Interviewer: The target is an Lrp/AsnC family transcriptional regulator from Antarcticimicrobium: MLDDTDRRLLRHLQADPAQSVADLARASGVAASKAYKRLERLEAAGVLKGQRAVIDWRALGYAVEVSLRVSLDKTEPRAFDEFIAVAREVPEVSEIQTFLGRVDVRLTVLARDMRHYQEIYRSRILTLPHIVDVEALMHVTTIKDVEALPL

The starting minibinder is: SHKPTPEERRQIDARIEELIDQMNALIGLLREHGGELSEEEKREIQRQLNEKLAEFERKVRALQ

A model of the two together, with the target as the first chain:
Amino acid sequence: MLDDTDRRLLRHLQADPAQSVADLARASGVAASKAYKRLERLEAAGVLKGQRAVIDWRALGYAVEVSLRVSLDKTEPRAFDEFIAVAREVPEVSEIQTFLGRVDVRLTVLARDMRHYQEIYRSRILTLPHIVDVEALMHVTTIKDVEALPL
Amino acid sequence: SHKPTPEERRQIDARIEELIDQMNALIGLLREHGGELSEEEKREIQRQLNEKLAEFERKVRALQ
């Protein structure tokens, strides 16, 4: 389980992911060598999963974001596995999430405009196996997108 | 009928093209002029986009 030192390191890391480990250690009140060992251990344990660049896709020319809510043929035992295997290979699908309930899978599709979305939808989405129903929701705005955990 | 005739397909294709143009225009309005729109105007555009998207997807499916 995480101790107070681990929590301080993670808290400061969330606040400034780009800082050096030395600066992180200083901010957290620990020796640099201890910070290095703790971060390595947290990573090995899978608690610290890594870092990623966050890029504004609108600046890259993507004006359309659609969330597709998909229901699969539940009478087909391989429906989920076969659907996911193909869906994860679609480059314009940026997220895939699975659910328990009426909706089985949610896909996020990024497109430059509606013509590009039509191309993706016709050629890469409607061709996915085992679809029973698809509901499209156009993304308008994100009000909250917090990846900083309370520590 | 379970599949559209060639004439029905032409009509569906024409409607899809119209929807693409209309939705792109509304998206462009929100993107380029959103700061000049009232909240009520933005909600109306979003409502139109939702309706057009639903029709668009029905039309595209009808061609499959």
């Amino acid at each position: 389980m995480l101790d107070d030192t681990d929590r301080r390191l993670l808290r400061h890391l969330q606040a400034d992911p780009a800082q050096s480990v030395a600066d992180l250690a200083r901010a957290s009140g620990v020796a640099a060598s201890k910070a290095y060992k703790r971060l390595e251990r947290l990573e090995a344990a899978g608690v610290l999963k890594g870092q990623r660049a966050v890029i504004d896709w609108r600046a890259l020319g993507y004006a359309v974001e659609v969330s597709l809510r998909v229901s699969l043929d539940k009478t087909e035992p391989r429906a989920f596995d076969e659907f996911i295997a193909v869906a994860r290979e679609v480059p314009e699908v940026s997220e895939i999430q699975t659910f328990l309930g009426r909706v089985d899978v949610r896909l996020t599709v990024l497109a430059r405009d509606m013509r590009h979305y039509q191309e993706i939808y016709r050629s890469r989405i409607l061709t996915l196996p085992h679809i029973v129903d698809v509901e499209a929701l156009m993304h308008v705005t994100t009000i909250k997108d917090v990846e900083a955990l309370p520590l | 009928s379970h599949k559209p005739t060639p004439e029905e397909r032409r009509q569906i294709d024409a409607r899809i093209e119209e929807l693409i143009d209309q939705m792109n225009a509304l998206i462009g309005l929100l993107r380029e002029h959103g700061g000049e729109l009232s909240e009520e105007e933005k909600r109306e555009i979003q409502r139109q986009l939702n309706e057009k998207l639903a029709e668009f997807e029905r039309k595209v499916r009808a061609l499959q």

All structures and binding effects here are computed estimates, which only experiments could confirm.

The first candidate is Arg61→Gln. The binder's arginine touches target Leu126 and hydrogen-bonds to Tyr121 and the Val134 backbone. What happens?

Designer: The modelled interface is about as good, so the start remains the working design. Glutamine loses only the Val134 bond, which therefore seems dispensable.

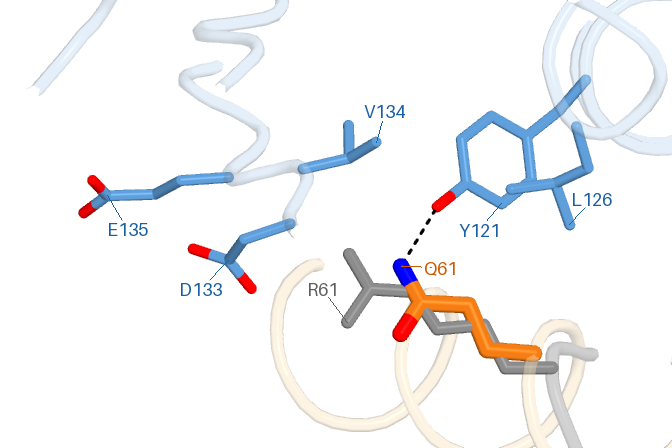
Arg61→Gln, with the old side chain gray, the new orange, and target residues including Tyr121, Leu126 and Val134 blue. These views use one predicted model apiece and draw its polar contacts as dashes; the text goes by what most predictions agree on, which may be fewer bonds.

Interviewer: What about Met23→Phe + Val60→Thr + Arg61→His? The methionine touches target Met114, and the valine Tyr121 and Arg122.

Designer: The modelled interface deteriorates sharply. No reliable binding arrangement emerges, and no single replacement can be blamed.

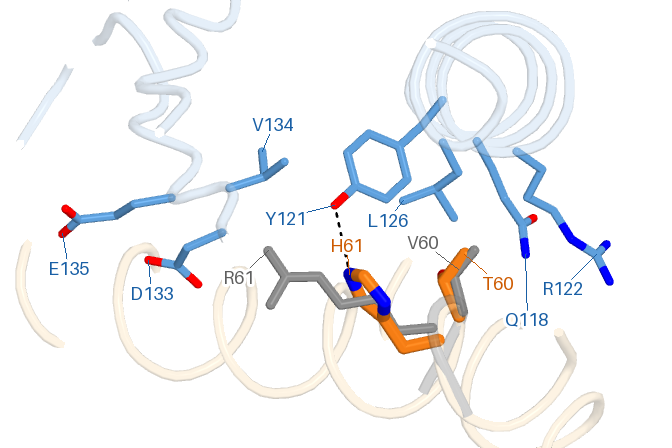
Val60→Thr + Arg61→His near target Tyr121, Arg122 and Leu126.

Interviewer: And Leu49→Trp, where the leucine rests against target Met138?

Designer: It brings a large deterioration, leaving the binder's modelled position uncertain. Tryptophan is probably too bulky here.

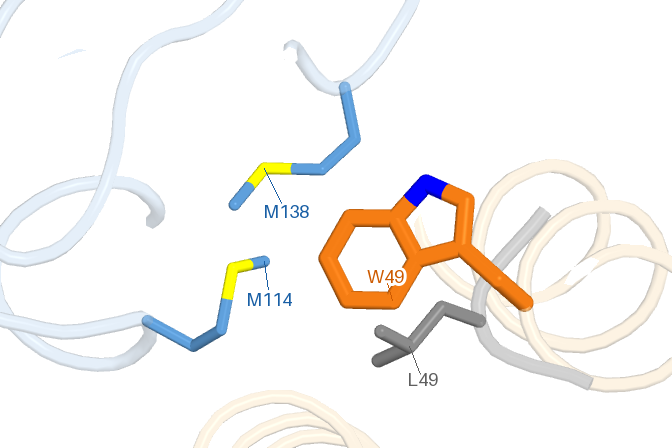
Leu49→Trp beside target Met114 and Met138.

Interviewer: Next is Ile16→Leu + Met23→Trp + Gln64→Glu. The originals respectively graze target Gln118, touch Met114 and touch Leu126.

Designer: The modelled interface deteriorates badly, with no dependable placement. An aromatic at binder position 23 may crowd the target, but that replacement is never isolated.

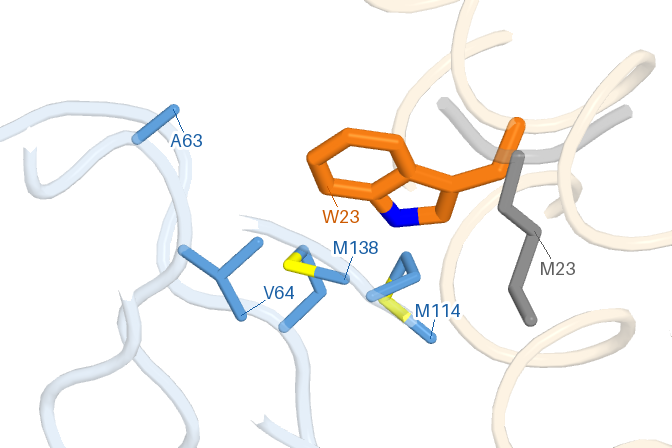
Met23→Trp near target Val64, Met114 and Met138.

Interviewer: How does Ile20→Leu + Phe56→Val + Arg61→His fare? The isoleucine contacts target Met114, Arg115 and Gln118, and the phenylalanine Met114, Tyr117 and Gln118.

Designer: The modelled interface deteriorates. Leucine keeps isoleucine's partners, but valine reaches only target Gln118 and histidine only Tyr121. Lost packing plausibly outweighs gains elsewhere.

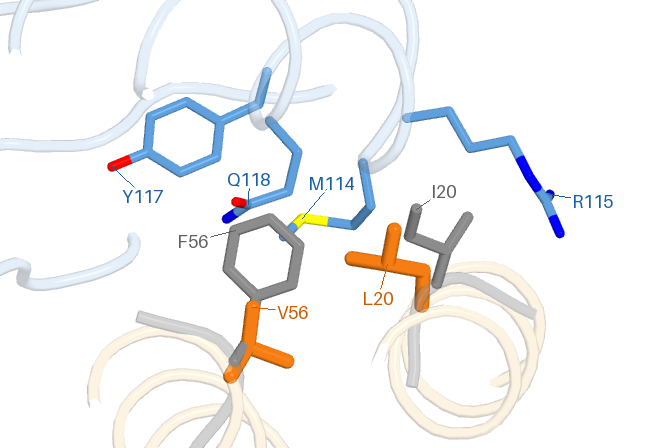
Ile20→Leu + Phe56→Val near target Met114, Arg115, Tyr117 and Gln118.

Interviewer: What if that phenylalanine alone changes, with Phe56→Lys?

Designer: Again the modelled interface deteriorates. Lysine touches target Tyr117 and hydrogen-bonds to Gln118, but leaves Met114. Partly burying its charge is likely costly.

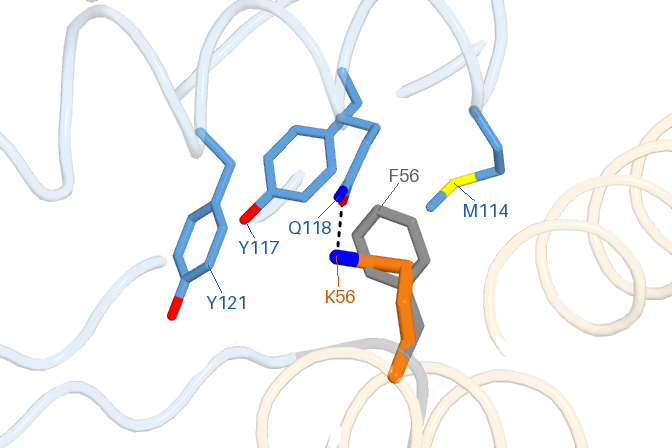
Phe56→Lys among target Met114, Tyr117 and Gln118.

Interviewer: Consider Ile20→Ala + Asp21→Met + Leu53→Val. The isoleucine sits against target Met114, Arg115 and Gln118, the aspartate has no steady partner, and the leucine meets Ala136 and Met138.

Designer: The modelled interface deteriorates severely, and the complex is uncertain. Shortening nonpolar side chains on both helices may remove too much packing.

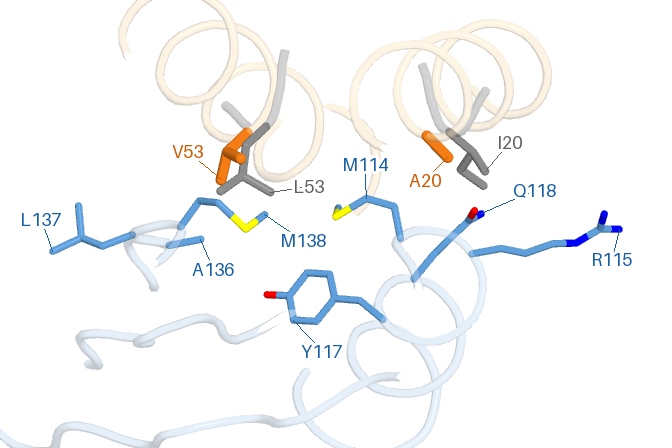
Ile20→Ala + Leu53→Val near target Met114, Ala136 and Met138.

Interviewer: Does Leu63→Phe matter, at a position without steady target contact?

Designer: The modelled interface holds level, so leucine stays. The ring only brushes target Arg122, apparently too peripheral to contribute.

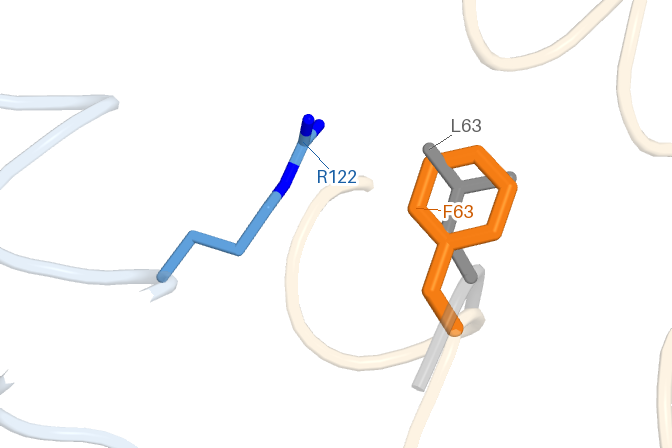
Leu63→Phe beside target Arg122.

Interviewer: What does Phe56→Met do where the ring meets target Met114, Tyr117 and Gln118?

Designer: It improves the modelled interface and enters the working design. Methionine keeps those partners, while binder Leu53 gains target Tyr117 and binder Val60 gains target Gln118, although binder Glu57 loses target Ala136. A flexible nonpolar chain may let the helix settle better.

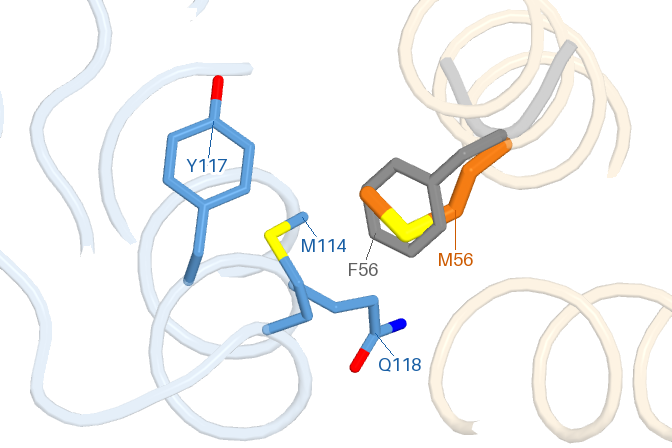
Phe56→Met among target Met114, Tyr117 and Gln118.

Interviewer: And Glu57→Met? The glutamate hydrogen-bonds to target Tyr117 and leans on Tyr121.

Designer: The modelled interface improves, and this replacement is carried forward too. Methionine gives up the hydrogen bond but lies against target Tyr117, Tyr121 and Ala136. This largely nonpolar patch probably suits it better than a carboxylate.

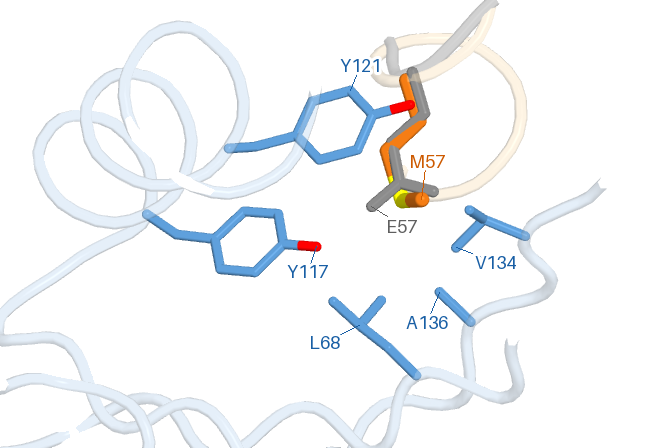
Glu57→Met near target Tyr117, Tyr121 and Ala136.

Interviewer: Binder Leu53 now touches target Val66, Tyr117, Ala136 and Met138. What follows from Leu53→Phe?

Designer: A steep deterioration of the modelled interface. The ring adds target Met114 and Leu137, and salt bridges appear elsewhere, but binder Leu49 loses its packing on target Met138, and binder Asn50 its hydrogen bond to that residue's backbone. The ring may wedge its neighbours away, so extra contacts need not mean better fit.

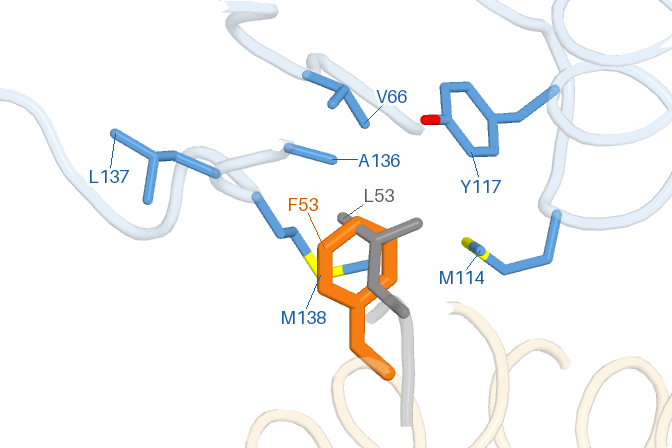
Leu53→Phe among target Val66, Tyr117, Ala136 and Met138.

Interviewer: How about Gln46→Tyr, where the glutamine touches target Val140?

Designer: The modelled interface is essentially unchanged, and glutamine stays. Tyrosine meets the same valine and seems to add nothing.

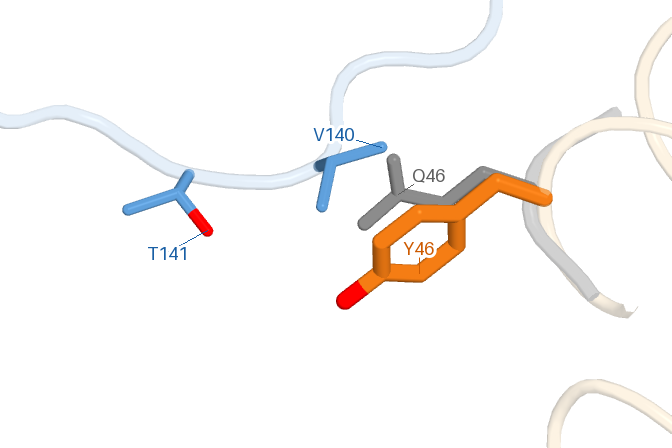
Gln46→Tyr beside target Val140 and Thr141.

Interviewer: Take Ile16→Leu + Met56→Glu + Arg61→Lys. The isoleucine skims target Gln118, the methionine contacts Met114, Tyr117 and Gln118, and the arginine now touches just Leu126.

Designer: The modelled interface deteriorates greatly, without a credible bound arrangement. Charge at binder position 56 is a suspect, given the earlier lysine there, though the other replacements may contribute.

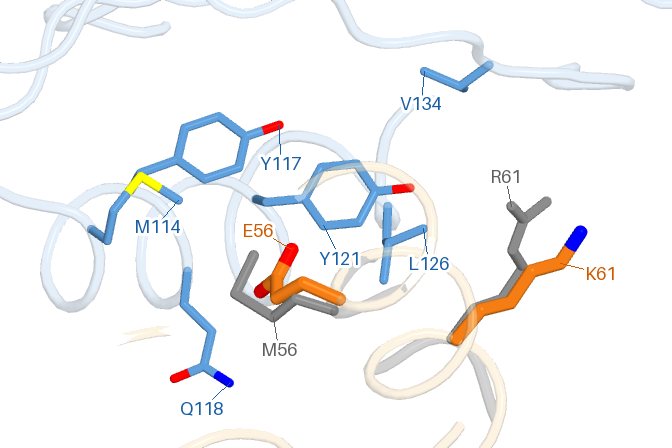
Met56→Glu + Arg61→Lys near target Tyr117, Gln118 and Leu126.

Interviewer: What of Ile12→Met + Arg31→Tyr + Arg61→Trp? The isoleucine lacks a steady partner, binder Arg31 lies near the like-charged target Arg58, and binder Arg61 touches target Leu126.

Designer: The modelled interface improves, and all three join the working design. Tryptophan spreads across target Leu126, Ile131, Val132 and Val134, tyrosine rests on target Arg58, and methionine finds no steady contact. Broader nonpolar packing and relief of repulsion could both help, but their shares cannot be separated.

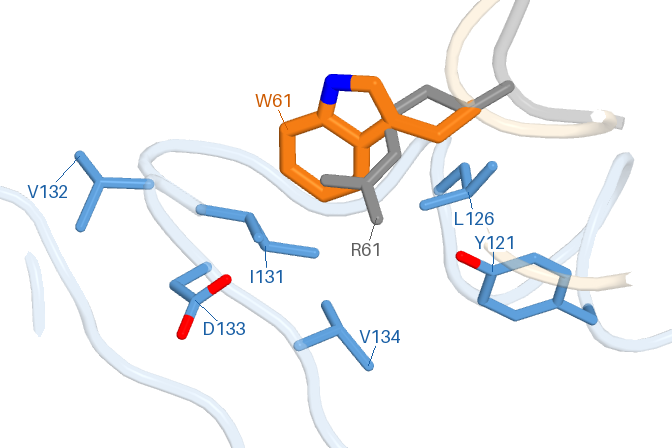
Arg61→Trp near target Leu126, Ile131, Val132 and Val134.

Interviewer: Then comes Asn50→Met + Met56→Arg + Gln64→Asp. The asparagine touches target Leu137 and bonds to the Met138 backbone, the methionine meets Tyr117 and Gln118, and the glutamine Leu126.

Designer: Here the modelled interface deteriorates drastically, and the binder cannot be placed reliably. Losing the backbone bond and burying a charge are both possible causes.

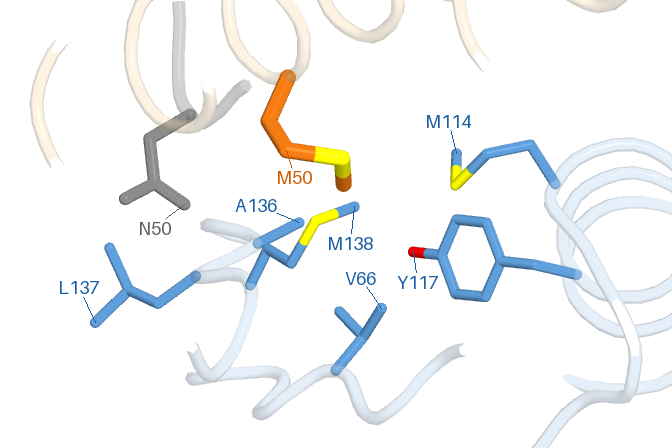
Asn50→Met near target Leu137 and Met138.

Interviewer: Binder Met57 now contacts target Leu68, Tyr117, Tyr121 and Ala136, and its backbone bonds to Tyr121. What about Met57→Phe?

Designer: The modelled interface deteriorates sharply. The ring touches only target Tyr121 and Val134, and binder Val60 loses target Arg122. A rigid ring presumably cannot follow methionine's path toward target Leu68.

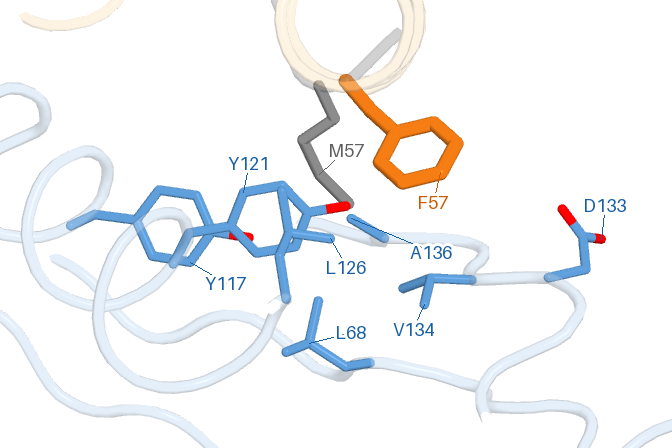
Met57→Phe near target Leu68, Tyr117, Tyr121 and Val134.

Interviewer: And Leu53→Gln, where the leucine sits among target Val66, Tyr117, Ala136 and Met138?

Designer: The modelled interface deteriorates. Glutamine bonds to the target's Ala136 backbone and keeps Met138, but leaves Val66 and Tyr117, while binder Asn50 loses its contacts. The new bond apparently cannot repay those losses.

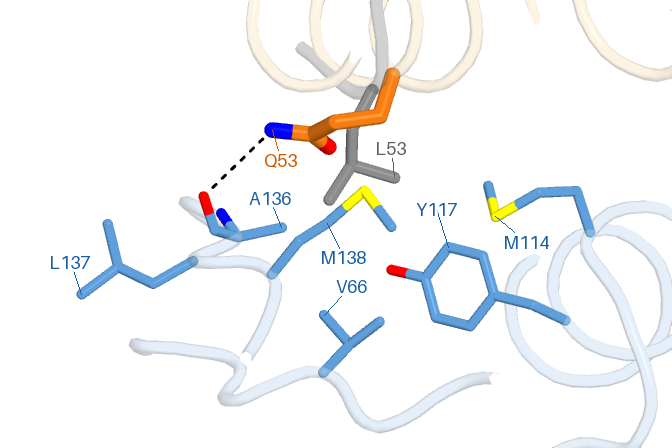
Leu53→Gln among target Val66, Tyr117, Ala136 and Met138.

Interviewer: What happens with Met57→Trp, at the site formed by target Leu68, Tyr117, Tyr121 and Ala136?

Designer: The modelled interface deteriorates heavily, with no trustworthy placement. As with phenylalanine, the ring is probably too broad.

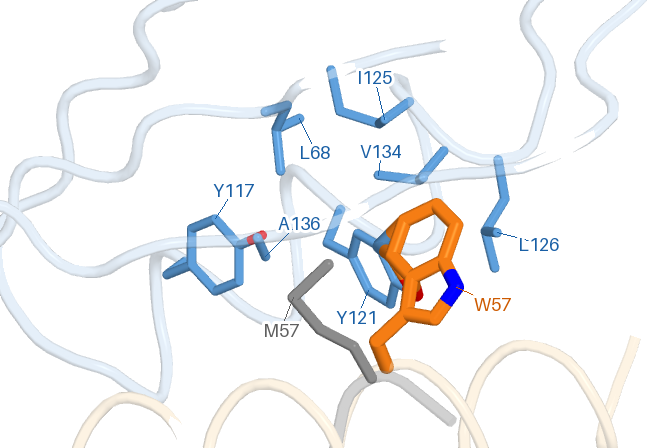
Met57→Trp near target Leu68, Tyr117, Tyr121 and Ala136.

Interviewer: Which design is best overall?

Designer: The one carrying Ile12→Met + Arg31→Tyr + Phe56→Met + Glu57→Met + Arg61→Trp, whose modelled interface is confidently placed and greatly improved over the start: SHKPTPEERRQMDARIEELIDQMNALIGLLYEHGGELSEEEKREIQRQLNEKLAEMMRKVWALQ

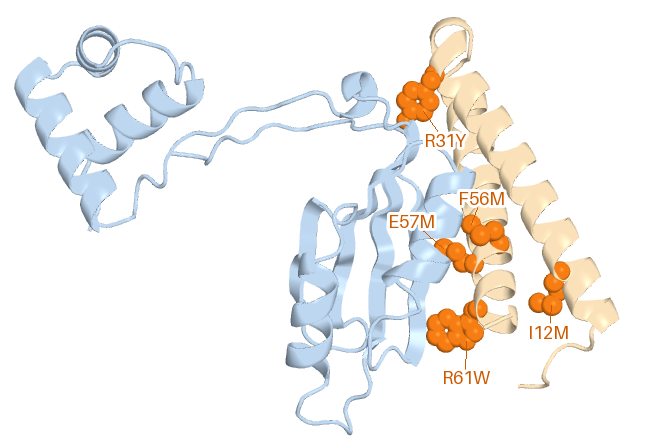
The final complex, with the target pale blue, the binder pale orange and the changed side chains as orange spheres.

Interviewer: So what does this target want from a binder?

Designer: The predictions favor nonpolar side chains of closely matched shape along the second helix: leucine at 49 and 53 by target Met138, and flexible methionine at 56 and 57 around target Tyr117. Tryptophan at 61, over target Leu126 and Val134, and tyrosine at 31, beside target Arg58, are favored as part of a combined change.

The best model also keeps binder Ile20, Met23 and Ile27 against target Met114, binder Glu17 and Asp21 paired with target Arg115, and binder Asn24 and Asn50 bonded to the target backbone, though none is varied alone.

The predictions argue against tryptophan at 49, phenylalanine or glutamine at 53, charge at 56, and glutamate or aromatic rings at 57.